The target is a C4-type zinc ribbon domain-containing protein from Candidatus Glassbacteria. The site comprises its N-terminal tip and nearby helices, where hydrophobic side chains lie among charged ones. The binder is a 125-residue nanobody, numbered sequentially along its chain rather than by an antibody scheme.

Target sequence: MHESQLRLLMFLQDLLFLQKEMQDFQVVEKYEEMGFPLDRKEKIEEAIREVTEQLDRDLYHRFQQLAKKYDRPMAPVKKGVCYGCFVAAPTGSKLITQHKDIIEFCNHCGRILYRTD

Starting binder: DVQLVESGGGLVQPGGSLRLSCAASGRLVKLAMMGWFRQAPGKAREFVVAINFLDDTRDAVSLEGRFTISRDNAKNTVYLQINSLRPEDTAVYYCASSLLLGLGLSGSEGDYGYWGQGTLVTVSS

The two are predicted to dock like this:
Amino acid sequence: MHESQLRLLMFLQDLLFLQKEMQDFQVVEKYEEMGFPLDRKEKIEEAIREVTEQLDRDLYHRFQQLAKKYDRPMAPVKKGVCYGCFVAAPTGSKLITQHKDIIEFCNHCGRILYRTD
Amino acid sequence: DVQLVESGGGLVQPGGSLRLSCAASGRLVKLAMMGWFRQAPGKAREFVVAINFLDDTRDAVSLEGRFTISRDNAKNTVYLQINSLRPEDTAVYYCASSLLLGLGLSGSEGDYGYWGQGTLVTVSS
Repeated sequence: MHESQLRLLMFLQDLLFLQKEMQDFQVVEKYEEMGFPLDRKEKIEEAIREVTEQLDRDLYHRFQQLAKKYDRPMAPVKKGVCYGCFVAAPTGSKLITQHKDIIEFCNHCGRILYRTD
Repeated sequence: DVQLVESGGGLVQPGGSLRLSCAASGRLVKLAMMGWFRQAPGKAREFVVAINFLDDTRDAVSLEGRFTISRDNAKNTVYLQINSLRPEDTAVYYCASSLLLGLGLSGSEGDYGYWGQGTLVTVSS
């Protein structure tokens, strides 16, 4: 049983966002004043490496290309609308990972789509 | 792909202490949010305490700090230290995990995807 590739990407997006916040000098200074250990940066970096190693190589490369264009490479689809670009009927190309995950991309903006209830 | 096995339960006297262990295995398990829940006879399972991969913790306020979670990633083991045991602490204690919430501290059992079989703690009256 494998953690889904889509879920791993969602976790990676969160880790990368947190990594950016930890690089802000003022944010790091506040964490130290409140007693948060600075070794969190190293734990986050290791987690990024470990998650990345579990990702399908083609999917990870697509994610990285999107990250050059967008702060949020992934977007939810709700009632047939991509919430990254707000275009209806977003279904575009698909990628099937080595674990048989089916990953959909928005046909307008190219973002990696995930479904919400 | 995540397996959790609790141990350390047993019969204890009121006022005593007990340490439960949860042996965890599986890919990326050290990045998981881990939690302890308990279920007393005839009651719903309730949240006890959680720890995320950054070692932040959260406990149920009603338990008054008597329950402490810790994690040893070298052994892939999570511990529950229970102090000042009371008869109402009698329950089956479950270890649970969620990789997707590795940065979270959720008290909701629905956020945990993997569960152990539980270990019984009995506090004599």

All structures and binding effects described here are computed, not measured. Each variant carries one or more swaps in the binder and is compared with the parent, the best design so far.

## Variant 1: L28K

What is the expected affinity change for the L28K variant?

Result: None to speak of, so the parent stays. In CDR1, Leu28 rests against the target's Glu50 and Gln54, whereas Lys28 forms a salt bridge with Glu50. The binder's Arg27 pairs with the target's Glu3 but also nears the like-charged Arg7. Gains and losses may cancel.

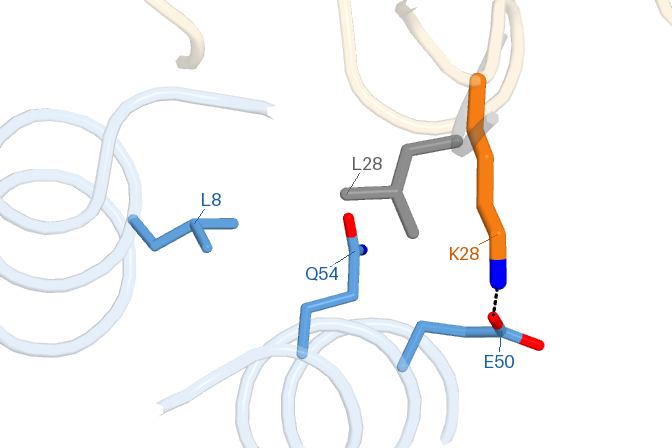
L28K beside the target's Leu8, Glu50 and Gln54, with the old side chain gray, the new one orange and target residues blue. Only one of the repeated predictions is pictured each time, with dashes for its possible hydrogen bonds; only those that persist from model to model count as bonds in the text.

## Variant 2: R27F

Statement: R27F would impair recognition of the target. True?

Result: True, recognition is predicted to suffer greatly, and the swap is dropped. Arg27 in CDR1 lies against the target's Gln54 and hydrogen-bonds to it. Phenylalanine's side chain cannot make that bond, a plausible cause, though the variant has no reliable pose to inspect.

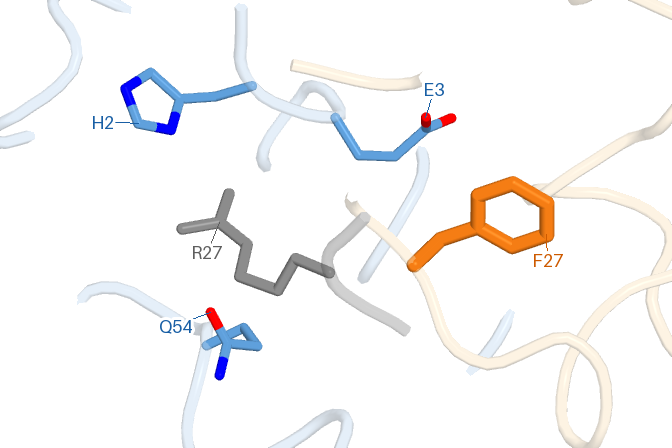
R27F laid onto the parent's pose, with the target's His2, Glu3 and Gln54.

## Variant 3: M34I, L100F, L103I

Is predicted binding lower or higher after M34I, L100F and L103I?

Result: Higher, and this becomes the parent. In CDR3, Phe100 keeps leucine's contact with the target's Arg7, and Ile103 keeps the one with its Leu18. Position 34 in CDR1 has no consistent target contact either way. The binder's Leu101 and Tyr114 newly reach the target's Glu3 and Met1, respectively. A closer fit at the N-terminal tip may help, but no single swap can take credit.

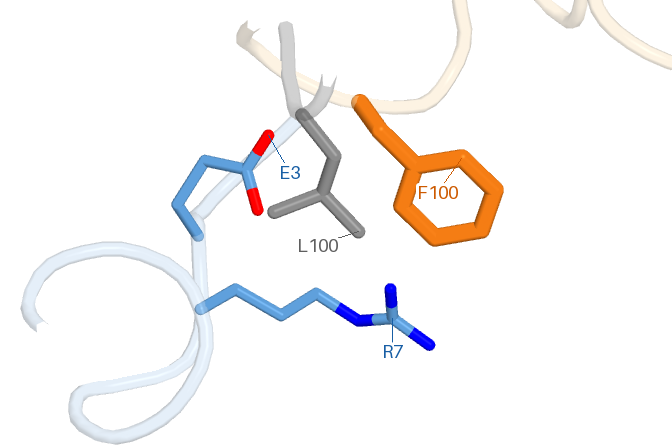
L100F with the target's Glu3 and Arg7.

## Variant 4: L54G, D56Q, L101M

What do L54G, D56Q and L101M together do to predicted affinity?

Result: They lower it sharply, and the parent stays. In CDR2, Gly54 replaces leucine's packing on the target's Arg40 with a backbone hydrogen bond, while neutral Gln56 loses aspartate's salt bridge to that arginine. The pose shifts, and Met101 meets the target's Asp14 and Leu15 instead of Glu3 and Phe11. Loosening the hold on Arg40 may be responsible, though the swaps are not tested separately.

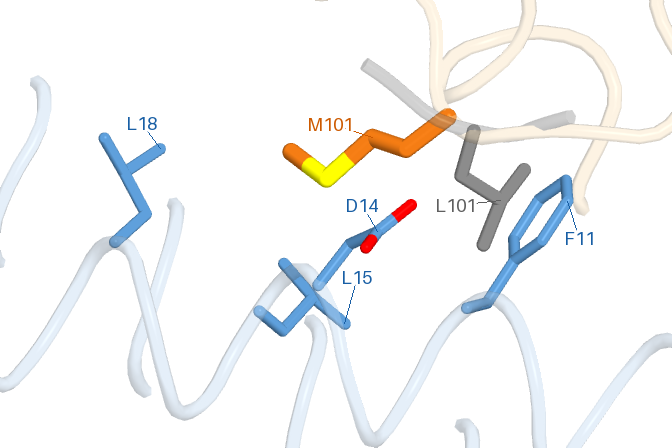
L101M, with the old binder laid onto the new pose, beside the target's Phe11, Asp14, Leu15 and Leu18.

## Variant 5: S98P

Would the S98P variant hurt the binder's grip on the target?

Result: No, it is predicted to improve it, and Pro98 is carried forward. Ser98 in CDR3 makes no lasting target contact, and proline only grazes the target's Met1. The binder's Lys30 even loses its salt bridges to the target's Glu46 and Glu50. Contacts do not explain the gain; proline's restricted backbone may steady the loop.

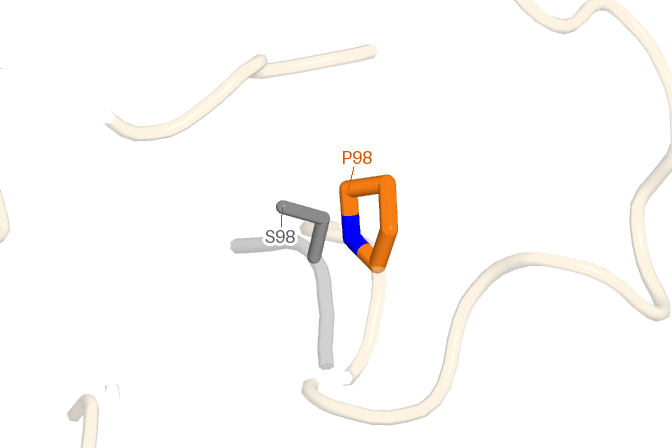
S98P, with no target residue close enough to draw.

## Variant 6: G102R

What is the expected affinity change for the G102R variant?

Result: An increase, making this the new parent. Like glycine, Arg102 in CDR3 only brushes the target's Phe11. Its neighbor Ile103, however, gains contacts with the target's Asp14 and Leu15, and the binder's Arg27 settles back against the target's Gln54. The benefit may be indirect, with the loss of a flexible glycine seating the loop better.

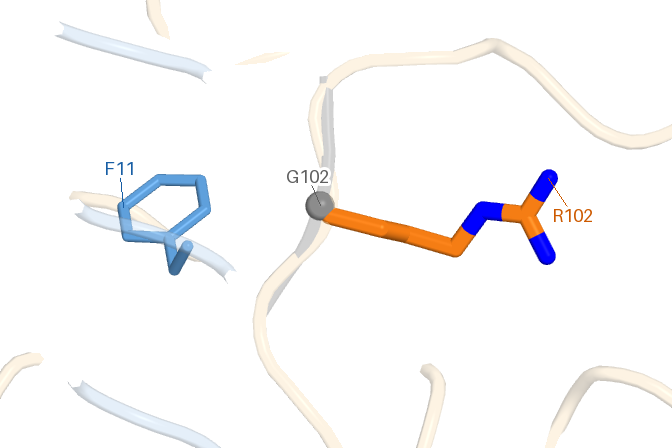
G102R with the target's Phe11.

## Variant 7: L31Y, F100I, I103L

Statement: L31Y, F100I and I103L together would impair recognition. True?

Result: True, the predicted loss is large, and all three are discarded. In the parent, Leu31 in CDR1 touches the target's Phe11 and Ala47, Phe100 its Glu3 and Arg7, and Ile103 its Phe11, Asp14, Leu15 and Leu18. Reshaping all three may spoil the fit, but without a dependable pose the cause is uncertain.

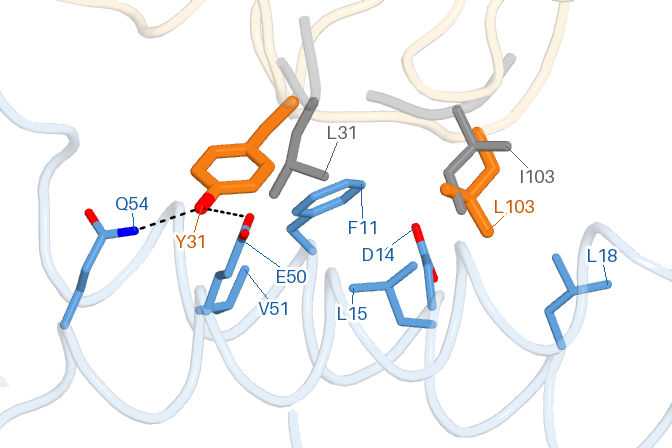
I103L and L31Y with the target's Phe11, Asp14, Leu15, Leu18, Glu50, Val51 and Gln54.

## Variant 8: F53L, P98V, F100R

Is predicted binding lower or higher after F53L, P98V and F100R?

Result: Much lower, so the parent stays. Phe53 in CDR2 packs against the target's Phe11, Leu15 and Ala47, which the smaller leucine only skims. Arg100 puts a positive charge beside the target's Arg7. Val98 has no consistent target contact and lacks proline's backbone constraint. Any of these could contribute.

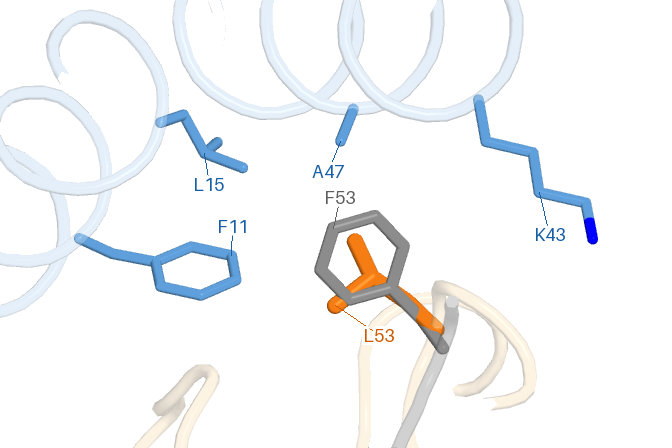
F53L with the target's Phe11, Leu15, Lys43 and Ala47.

## Variant 9: G26L

What does G26L do to predicted affinity?

Result: It lowers it greatly, and the swap is dropped. Gly26 in CDR1 grazes the target's Met1, while Leu26 finds no stable contact. The pose shifts, breaking Arg27's hydrogen bond to the target's Gln54 and pulling Leu28 off the target's Glu50 and Gln54. The loop may need glycine's small size or backbone freedom.

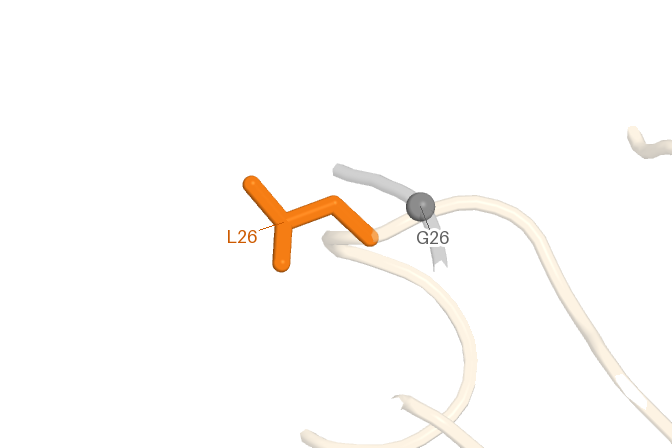
G26L, with no target residue close enough to draw.

## Variant 10: G104S

Would the G104S variant hurt the binder's grip?

Result: No, predicted binding holds steady, and the parent stays. Neither glycine nor serine at this CDR3 position engages the target consistently, so the added hydroxyl apparently has little to offer or disturb.

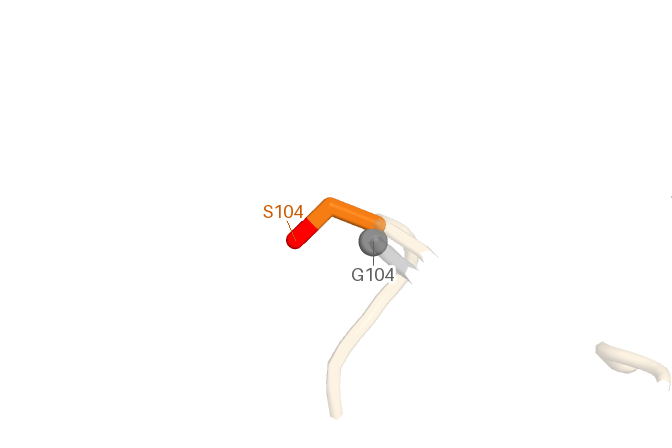
G104S, with no target residue close enough to draw.

## Variant 11: F100Y

What is the expected affinity change for the F100Y variant?

Result: Essentially none, and Phe100 is kept. Tyrosine still lies against the target's Arg7 but gives up the contact with its Glu3. That contact seems dispensable, and the hydroxyl brings no evident benefit.

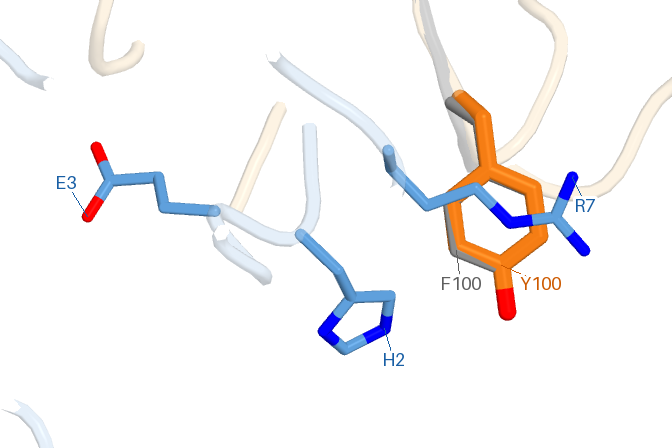
F100Y with the target's His2, Glu3 and Arg7.

## Variant 12: K30S, A32L, F100A

Statement: K30S, A32L and F100A together would impair recognition. True?

Result: Not true; predicted recognition stays steady, and the parent is kept. In CDR1, Ser30 hydrogen-bonds to the target's Glu50 where lysine had no lasting contact, and position 32 remains unengaged. Ala100 still touches the target's Arg7 but loses Glu3. A ring at position 100 therefore seems optional, although the new hydrogen bond could mask a cost.

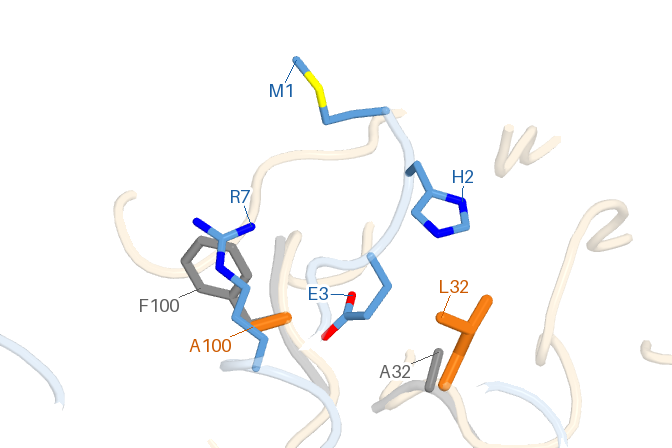
F100A and A32L with the target's Met1, His2, Glu3 and Arg7.

## Variant 13: G26W

Is predicted binding lower or higher after G26W?

Result: Far lower, so Gly26 stays. Despite its bulk, tryptophan only brushes the target's Met1, Glu3 and Arg7. The binder's Leu28 leaves the target's Glu50, and Leu101 loses its backbone hydrogen bond to the target's Glu3. As with leucine, a large side chain here appears to unsettle contacts elsewhere.

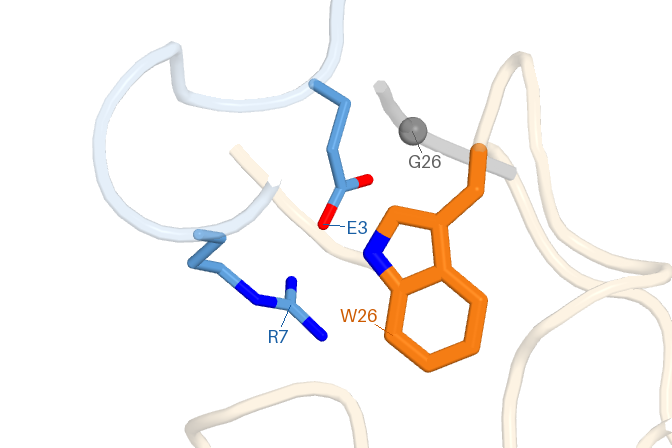
G26W, with the old binder laid onto the new pose, beside the target's Glu3 and Arg7.

## Variant 14: L31E, F100K, R102Y

What do L31E, F100K and R102Y together do to predicted affinity?

Result: They lower it steeply, and none is kept. No trustworthy pose emerges, so explanations are tentative. In the parent's arrangement, Glu31 would bring charge to the target's nonpolar Phe11 and Ala47, near its acidic Glu50, and Lys100 would face its positive Arg7. Tyr102 replaces an arginine that only grazes the target.

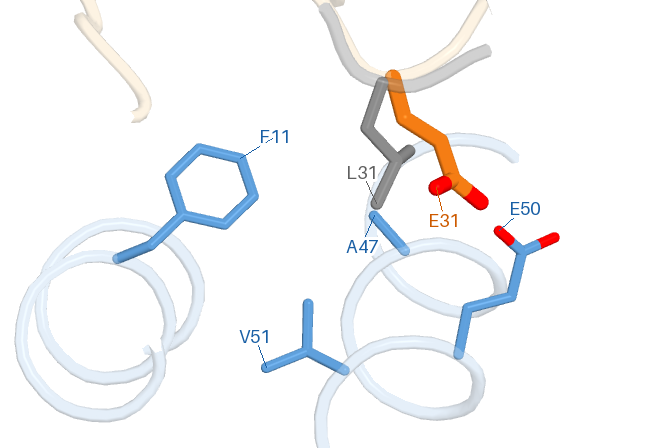
L31E laid onto the parent's pose, with the target's Phe11, Ala47, Glu50 and Val51.

## Variant 15: F53V

Would the F53V variant hurt the binder's grip?

Result: Yes, it is predicted to weaken binding, and Phe53 stays. Valine makes only glancing contact with the target's Phe11 and Ala47 and no longer reaches its Leu15. Together with the similar retreat of Leu53, this suggests that the patch needs a large hydrophobic side chain.

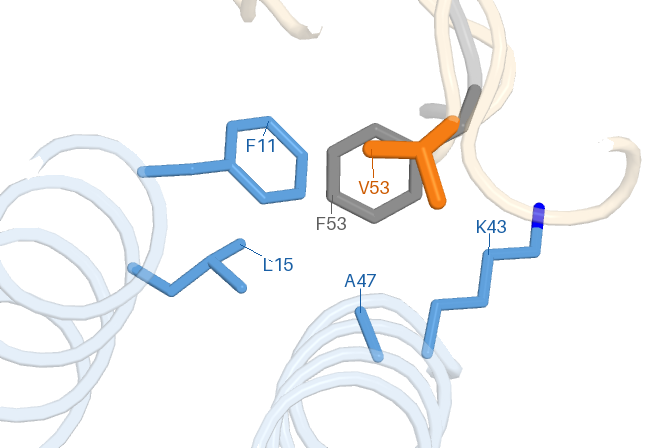
F53V with the target's Phe11, Leu15, Lys43 and Ala47.

## Variant 16: Y114F

What is the expected affinity change for the Y114F variant?

Result: None of note, so the parent stays. The binder's Tyr114 in CDR3 just brushes the target's Met1, and phenylalanine makes no lasting contact. Both the hydroxyl and that light touch appear to matter little.

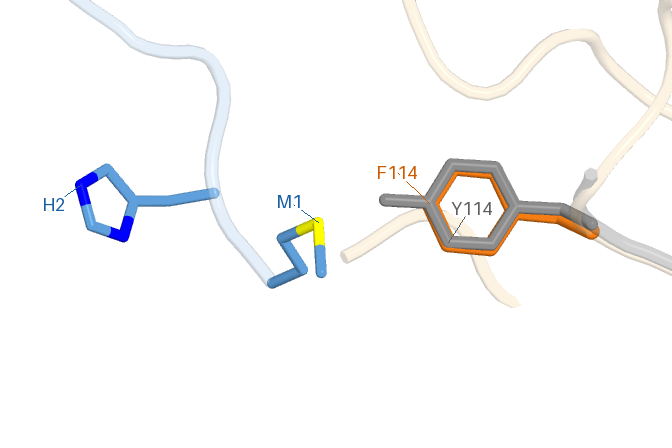
Y114F with the target's Met1 and His2.

## Variant 17: L31F

Statement: L31F would impair recognition of the target. True?

Result: Not true; predicted recognition is about the same, and Leu31 is kept. Phenylalanine retains leucine's contacts with the target's Phe11 and Ala47 and adds Glu46 and Glu50. The ring fits, but may gain little from acidic neighbors. Bulk alone therefore seems an unlikely explanation for the outcome of the variant carrying L31Y.

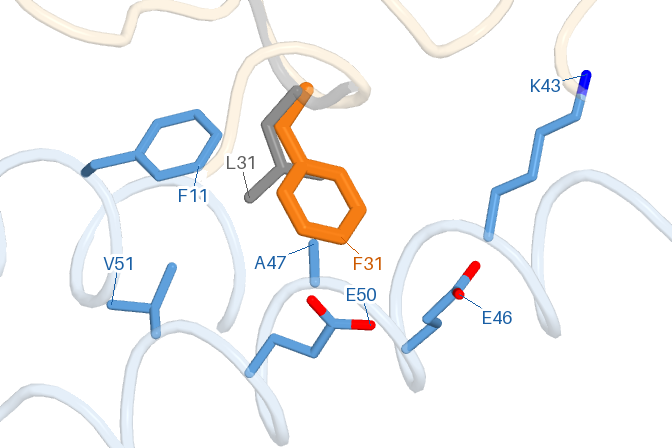
L31F with the target's Phe11, Lys43, Glu46, Ala47, Glu50 and Val51.

## What the target wants

The best design is variant 6, carrying M34I, S98P, L100F, G102R and L103I. It is predicted to bind far better than the starting binder, with moderate confidence in the modelled interface.

Final binder: DVQLVESGGGLVQPGGSLRLSCAASGRLVKLAMIGWFRQAPGKAREFVVAINFLDDTRDAVSLEGRFTISRDNAKNTVYLQINSLRPEDTAVYYCASPLFLRIGLSGSEGDYGYWGQGTLVTVSS

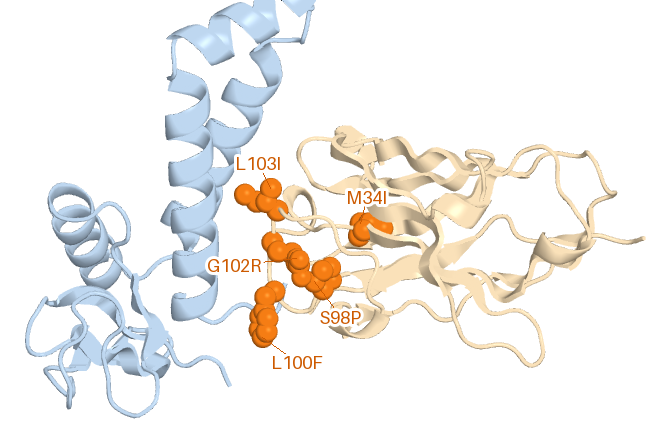
The final complex, with the target pale blue, the binder pale orange and side chains that differ from the start as orange spheres.

The predictions favor hydrophobic cover around the target's Phe11, Leu15, Leu18 and Ala47. The binder supplies it with a large ring at 53, leucine or phenylalanine at 31, Leu101 and Ile103. Around this core, they favor keeping the binder's Arg27 hydrogen-bonded to the target's Gln54, and its Leu54, Asp55 and Asp56 against the target's Arg40 and Lys43, where the aspartates form salt bridges. These three CDR2 residues are not tested individually.

Pro98 and Arg102 are favored despite little direct contact, probably for their effect on loop shape. Position 100 accepts phenylalanine or tyrosine beside the target's Arg7, and alanine in one combination.

The predictions argue against bulk at binder position 26, phenylalanine at 27 and a small side chain at 53. Positive charge at 100 and negative charge at 31 also look risky, though both appear only alongside other swaps.